Side-chain changes in a minibinder against a Maricaulis STAS domain-containing protein

The target is a STAS domain-containing protein from Maricaulis, represented by this sequence: MHRATDVEKSVTRVRFTGVWTMDEFEPNKAMLAELESAAPACVEYDLTNVPAINSAGIGMLILANDRFSKAGIAFQITGATGAVAQILDVAKIRDLITIV

The starting minibinder, which is the first parent sequence, is: SLSSSLFAKTPAGKRFLRKLRKFTDKVMDDDGYSTDETAYEFVKIGYDRAKFVRKFVKNEKDVKLLDELFEEAKEELKELKERIKKLKARRKQ

Structure prediction before any mutation:
């Protein structure tokens, strides 16, 4: 699941829905390859509709950040609230990825 | 606080990022990885992050959250490791 946004601004926004678990690895891997190939100026992961994230989800965020960084693509996270925001905070994700 | 010291800039943080890059390249580019092996590496990255950050967290509430994340990751890694073992055993038939 994902949604592309305004290419004229060179920002691609991907909105996720549902719990981030290890079952999402292959779709996430395919999506990352597509985003890298499109090479937008910035990718935004919108977590507004994500109620929970676990260690697998943190791994997916860290991997995405590494791949985008290598490709020169800025990366940011928006919409994290509640339990998701708490998990991102304790894992110190803000040290690696901009969270708006 | 620990967050203001920018973990990514410390020697330990830089070593973590270098190790991470080798894993992410392998995960994304190696056609020989099964679905379960790919899942294992993703969970392992999250596990390693939680384990490393745990060394610097002092707040009791944050420690509890990290320990929950750590234990969840351990169980996922154990399950994935067993599934990978079974997959390799079937390939011998």
């Amino acid at each position: 699941m994902h949604r592309a946004t305004d290419v004229e601004k060179s920002v691609t926004r991907v909105r996720f829905t549902g719990v981030w678990t290890m079952d999402e690895f292959e779709p996430n891997k395919a999506m990352l390859a597509e985003l890298e190939s499109a090479a937008p100026a910035c990718v935004e992961y919108d977590l507004t509709n994500v109620p929970a994230i676990n260690s697998a989800g943190i791994g997916m965020l860290i991997l995405a950040n590494d791949r985008f960084s290598k490709a020169g693509i800025a990366f940011q996270i928006t919409g994290a609230t509640g339990a998701v925001a708490q998990i991102l905070d304790v894992a110190k994700i803000r040290d690696l990825i901009t969270i708006v | 606080s620990l967050s203001s010291s920018l973990f990514a800039k410390t020697p330990a943080g830089k070593r973590f990022l270098r190790k991470l890059r080798k894993f992410t390249d392998k995960v994304m580019d190696d056609d020989g990885y099964s679905t379960d092996e790919t899942a294992y590496e993703f969970v392992k990255i999250g596990y390693d992050r939680a384990k490393f950050v745990r060394k610097f967290v002092k707040n009791e509430k944050d420690v509890k959250l990290l320990d929950e994340l750590f234990e969840e990751a351990k169980e996922e890694l154990k399950e994935l490791k067993e599934r990978i073992k079974k997959l390799k055993a079937r390939r011998k038939q």

All structures and all shifts in binding described here are computed, and none has been checked by experiment.

For the T38I/F42Y mutant, the predicted strength of binding persists. In the binder's second helix, I38 rests against target F25, while Y42 gains a hydrogen bond to target N28 but loses contact with G59. The exchange brings no net benefit, and the parent sequence stands.

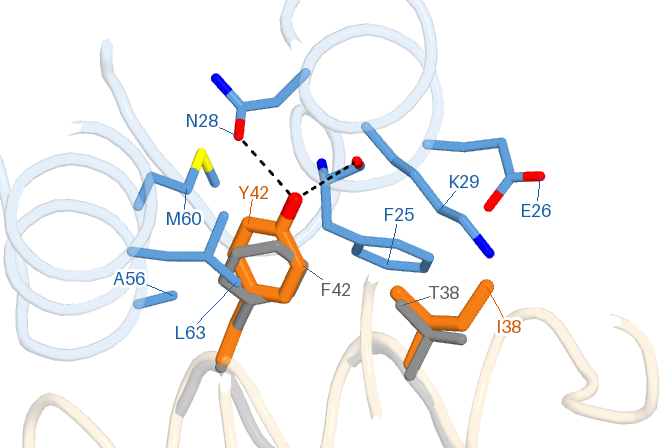
T38I/F42Y near target F25 and N28, with old side chains in gray, new ones in orange and target residues in blue. The close-ups each come from a single predicted structure, whose polar contacts are dashed; some don't hold up in repeat predictions, and the text doesn't count them.

If V53E/A73T is engineered into this binder, the target is expected to find it a looser partner. E53, in helix 2, puts a negative charge near target D95. T73, in helix 3, hydrogen-bonds to target S55, but binder E72 loses its bond to that residue's backbone. Repulsion or crowding could be responsible, and neither change is kept.

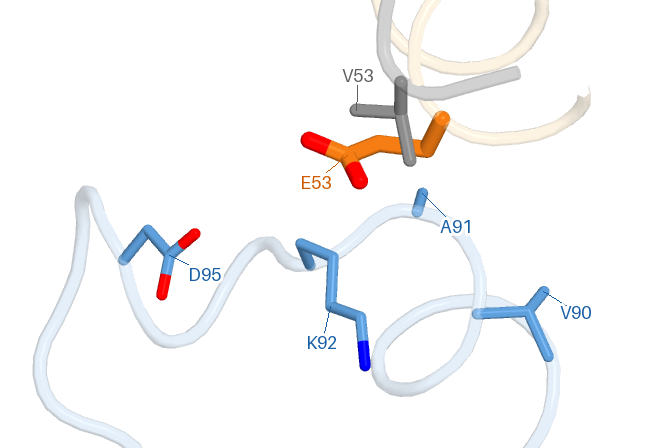
V53E beside target A91, K92 and D95.

F42Y/I45V: no change in predicted binding. Y42 again reaches target N28, and the shorter V45 in helix 2 preserves the contacts with target G59 and I62. The pair is tolerated but not adopted.

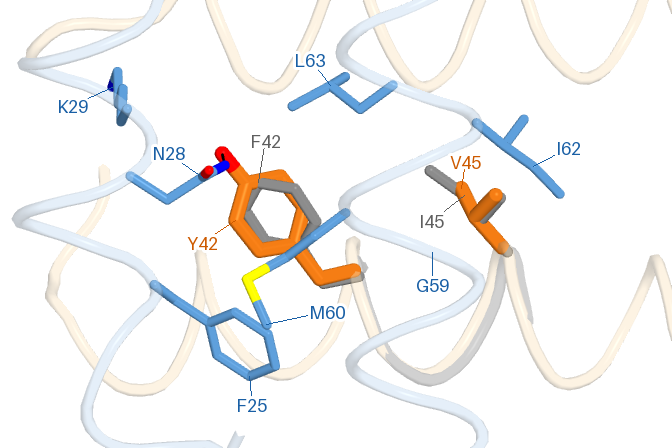
F42Y/I45V with target N28, G59 and I62.

Modelled binding of the target deteriorates after A39V/R49Q. In helix 2, V39 adds a contact with target M22. Q49, however, gives up arginine's contacts with target K92 and L96, including the hydrogen bond to the K92 backbone, probably because glutamine has less reach. The mutant is set aside.

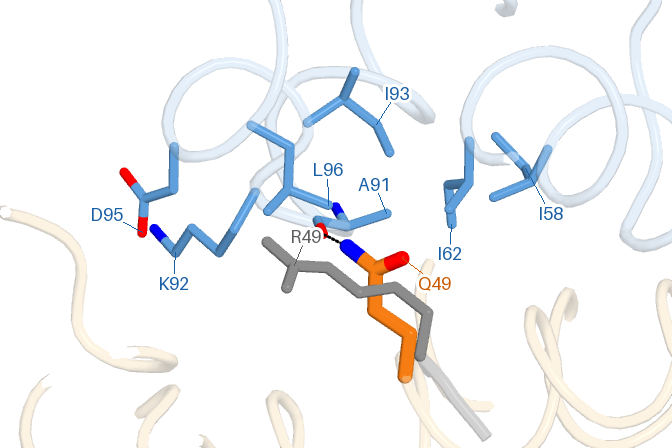
R49Q among target I62, A91, K92 and L96.

F42Y/V43T, applied to this binder, yields a tighter predicted binder. Y42 bonds to target N28 as before, while its neighbour T43 only grazes target A56, against which valine was seated. The earlier neutral F42Y mutants suggest a role for threonine or for the combination, although the contacts do not explain the gain. This mutant becomes the parent sequence.

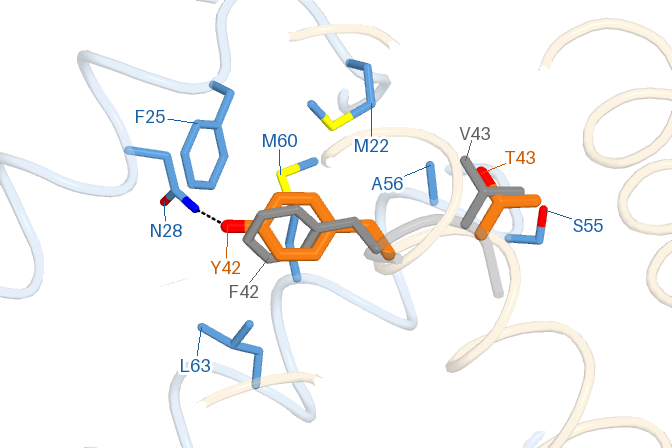
F42Y/V43T with target F25, N28, S55 and A56.

For the S4T/A73V mutant, the computed strength of binding shrinks sharply. In the parent sequence, S4 in the N-terminal loop touches target D95, and A73 lies just at the edge of target S55. The mutant cannot be placed reliably on the target, so crowding by the branched valine is only a conjecture. Both changes are dropped.

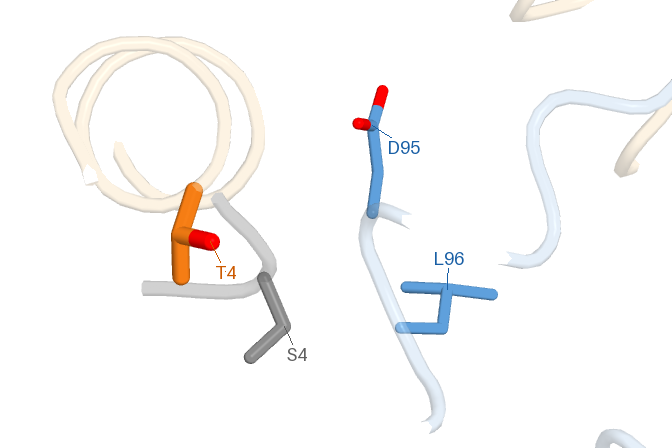
S4T near target D95 and L96, overlaid on the pose of the parent sequence.

If V27A/E72H is introduced, the target is predicted to find the binder a looser partner. A27, in helix 1, retains the backbone hydrogen bond to target K29. In helix 3, histidine loses the bonds that glutamate makes to target N54 and S55, which seems the likelier cost. The parent sequence is retained.

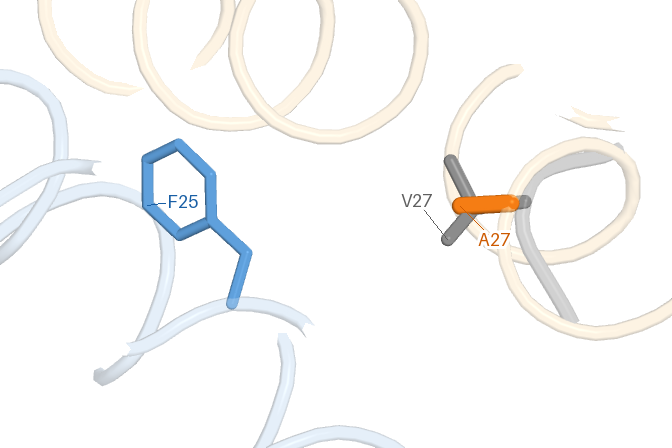
V27A near target F25.

V53R/A73L: a far worse binder in the prediction. Arginine replaces a valine lying against target A91 and the positively charged K92, and leucine adds bulk near target S55. No dependable complex emerges, and the mutant is discarded. Every enlargement of binder A73 accompanies a loss, suggesting limited room, though none is tested alone.

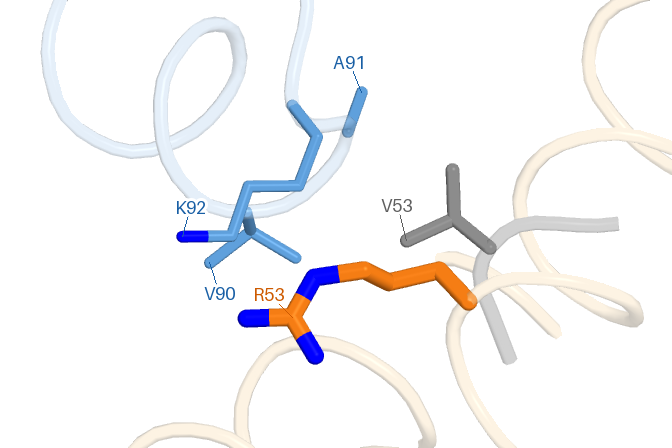
V53R beside target V90, A91 and K92.

Predicted binding deteriorates after R21E/G46A. The charge reversal in helix 1 removes the salt bridge to target D66. In helix 2, A46 places a methyl group against target S55 and I58, where glycine may allow a closer approach. Either could matter, and neither is carried forward.

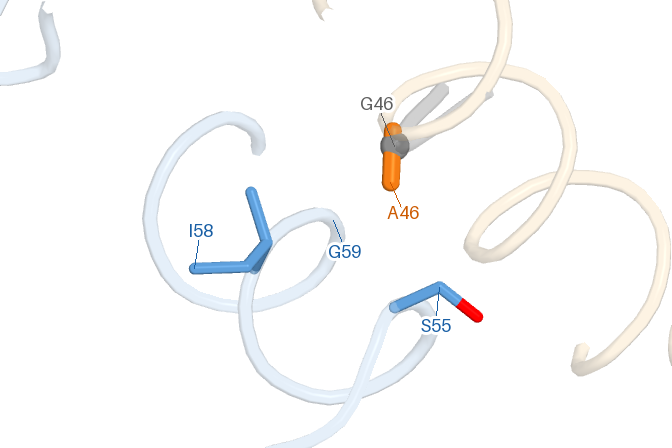
G46A facing target S55, I58 and G59.

Applying L69V/E72R yields a looser binder in the model. In helix 3, V69 touches target I87 instead of N54 and S55, and R72 finds no lasting partner. As with histidine at position 72, the loss of hydrogen bonds to target N54 and S55 is a plausible cause. The parent sequence stays.

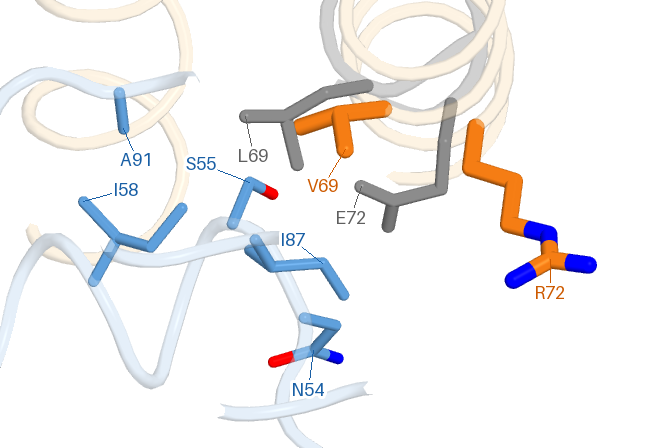
L69V/E72R with target N54, S55 and I87.

For the L66W/L69H mutant, the predicted strength of binding shrinks greatly. In helix 3, W66 extends from target V90 to A91, and H69 gains a hydrogen bond to target S55, while binder T24 loses its bond to target D66. The rings may fit less well than the leucines despite their added contacts, and the pair is rejected.

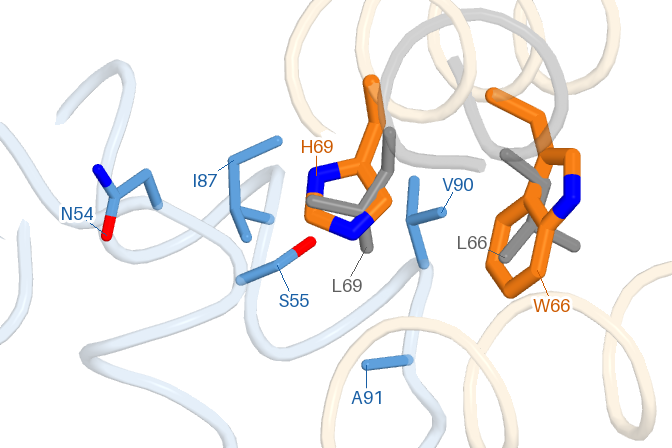
L66W/L69H with target S55, I87, V90 and A91.

If T24S/T35Q is engineered into this binder, the target is expected to find it a much tighter partner. In helix 1, S24 stays against target L63 and trades the hydrogen bond to target D66 for bonds to R67, including one through the backbone. In helix 2, Q35 reaches target F25, whereas threonine has no stable contact. Binder L20 and F23 also settle onto target L63, suggesting that helix 1 sits more snugly. The contributions cannot be separated, and both changes enter the parent sequence.

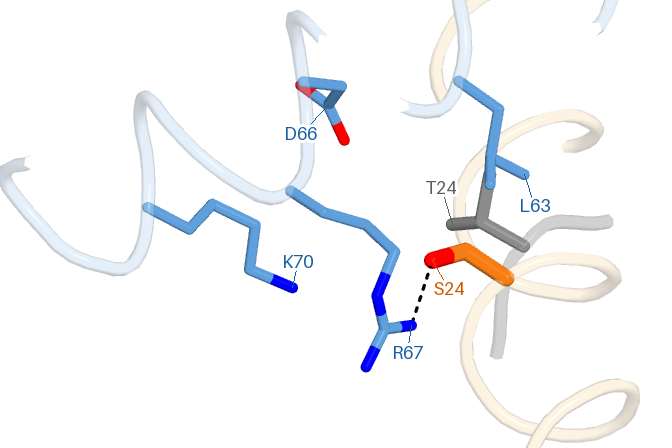
T24S among target L63, D66, R67 and K70.

S4I/A39G: a much worse binder, as computed. I4 gains a contact with target D95, but G39 lacks the methyl group that rests on target M22 and F25, and binder L20 and F23 leave target L63. Glycine may also destabilize helix 2. Neither change is kept.

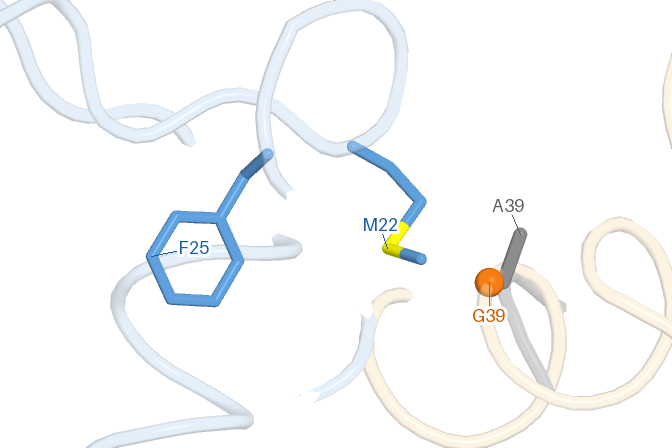
A39G beside target M22 and F25.

Modelled binding weakens after K19L/R49N. Binder position 19, in helix 1, makes no persistent contact with either side chain. N49 keeps target I62 and A91 but loses K92 and L96, just as glutamine does, which again points to the value of arginine's length. The mutant goes no further.

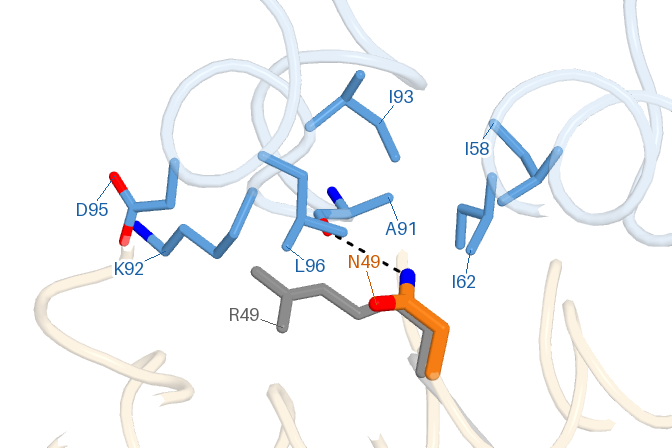
R49N among target I62, A91, K92 and L96.

T38Y/Y42N, applied to the parent sequence, yields a looser predicted binder. Y38 takes over the hydrogen bond to target N28 and touches F25, K29 and L63, while the small N42 retains only target G59 and M60. A ring one helical turn away apparently cannot replace the ring at position 42, and the pair is set aside.

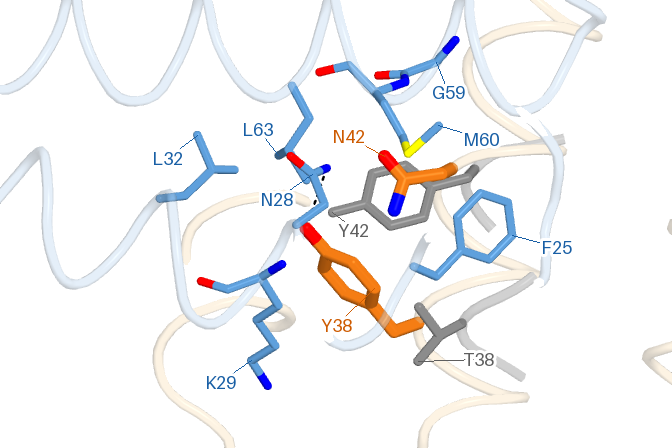
T38Y/Y42N with target F25, N28, M60 and L63.

For the A39G/E60P mutant, the expected strength of binding shrinks. G39 again gives up close packing with target M22 and F25. Binder position 60 has no settled contact before or after, although proline could disturb helix 3. The repeated loss with glycine suggests that alanine's methyl group is useful, and the parent sequence stands.

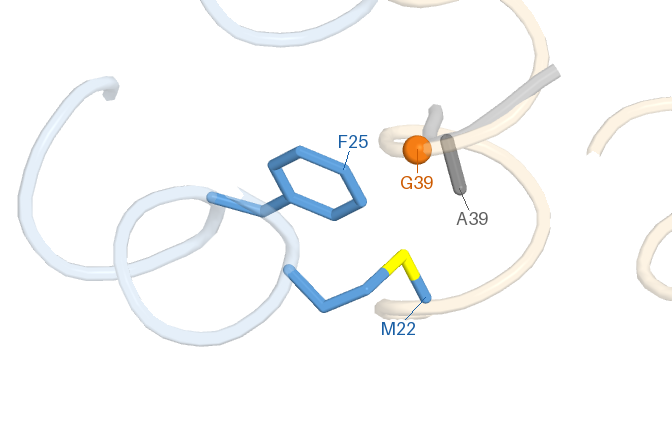
A39G with target M22 and F25.

If L66M/E76R is introduced, the target is predicted to find the binder a far looser partner. In helix 3, M66 still meets target V90, and R76 loses only glutamate's glancing contact with target M22. These local differences hardly explain so large a decline, although binder L20 and F23 also withdraw from target L63. Both changes are dropped.

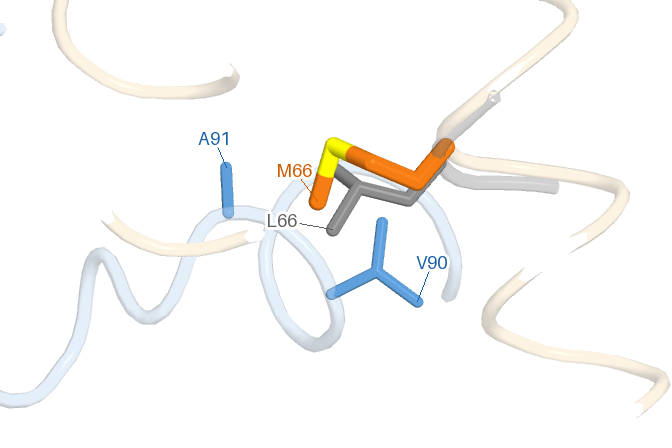
L66M beside target V90 and A91.

R21L/D29N: a far worse binder in the model. L21 cannot form the salt bridge to target D66, and N29, in the loop after helix 1, loses the backbone hydrogen bond to target K29. Together with the R21E mutant, this suggests that the salt bridge matters, though neither mutant isolates it. The parent sequence is unchanged.

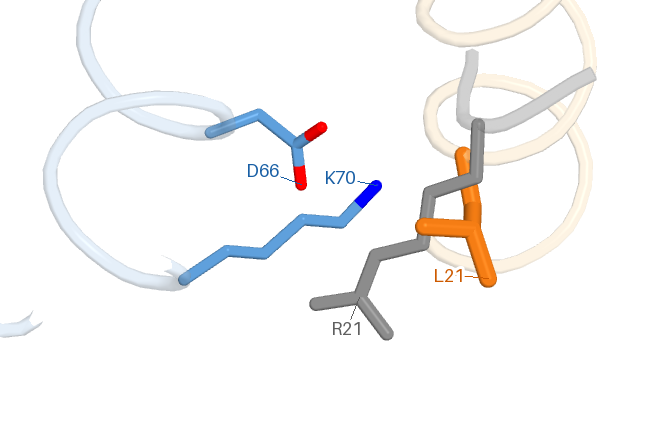
R21L beside target D66 and K70.

The best design overall carries T24S/T35Q/F42Y/V43T and is predicted to bind far better than the starting binder, with a confidently modelled interface: SLSSSLFAKTPAGKRFLRKLRKFSDKVMDDDGYSQDETAYEYTKIGYDRAKFVRKFVKNEKDVKLLDELFEEAKEELKELKERIKKLKARRKQ

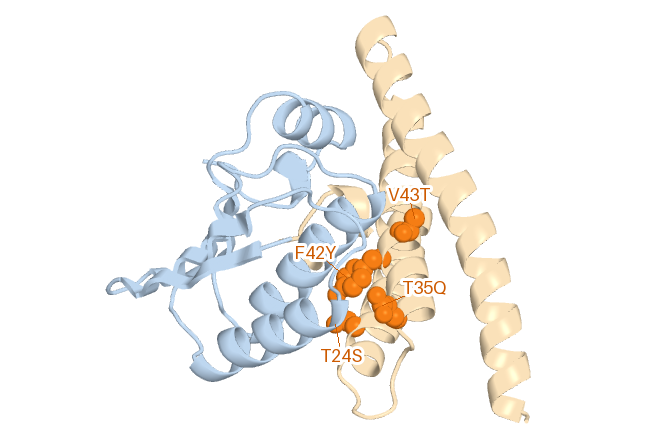
The final complex, with the target in pale blue, the binder in pale orange and the side chains that differ from the start as orange spheres.

The predictions favor a binder that covers the target's nonpolar surface around F25, I62 and L63 and secures its edges with polar contacts. In helix 1, this means hydrophobic L20 and F23 against target L63, a positive R21 opposite target D66, and a small hydroxyl side chain at 24 beside target R67. In helix 2, they favor Q35 and A39 against target F25, an aromatic ring at 42 (best as tyrosine paired with T43), and a long arginine at 49 reaching the backbone of target A91 and K92. Helix 3 fares best with leucines at 66 and 69, near target V90 and S55 respectively, and alanine at 73. Glutamate at 72 is also preferred, although its bonds to target N54 and S55 are not a steady feature of the final complex.

The changes to avoid, judging from these paired predictions, are replacing R21 or E72, shortening R49, removing the ring at 42, placing glycine at 39 or a charge at 53, and adding bulk at 66, 69 or 73. New contacts alone are a poor guide, since several mutants gain them and still lose predicted affinity.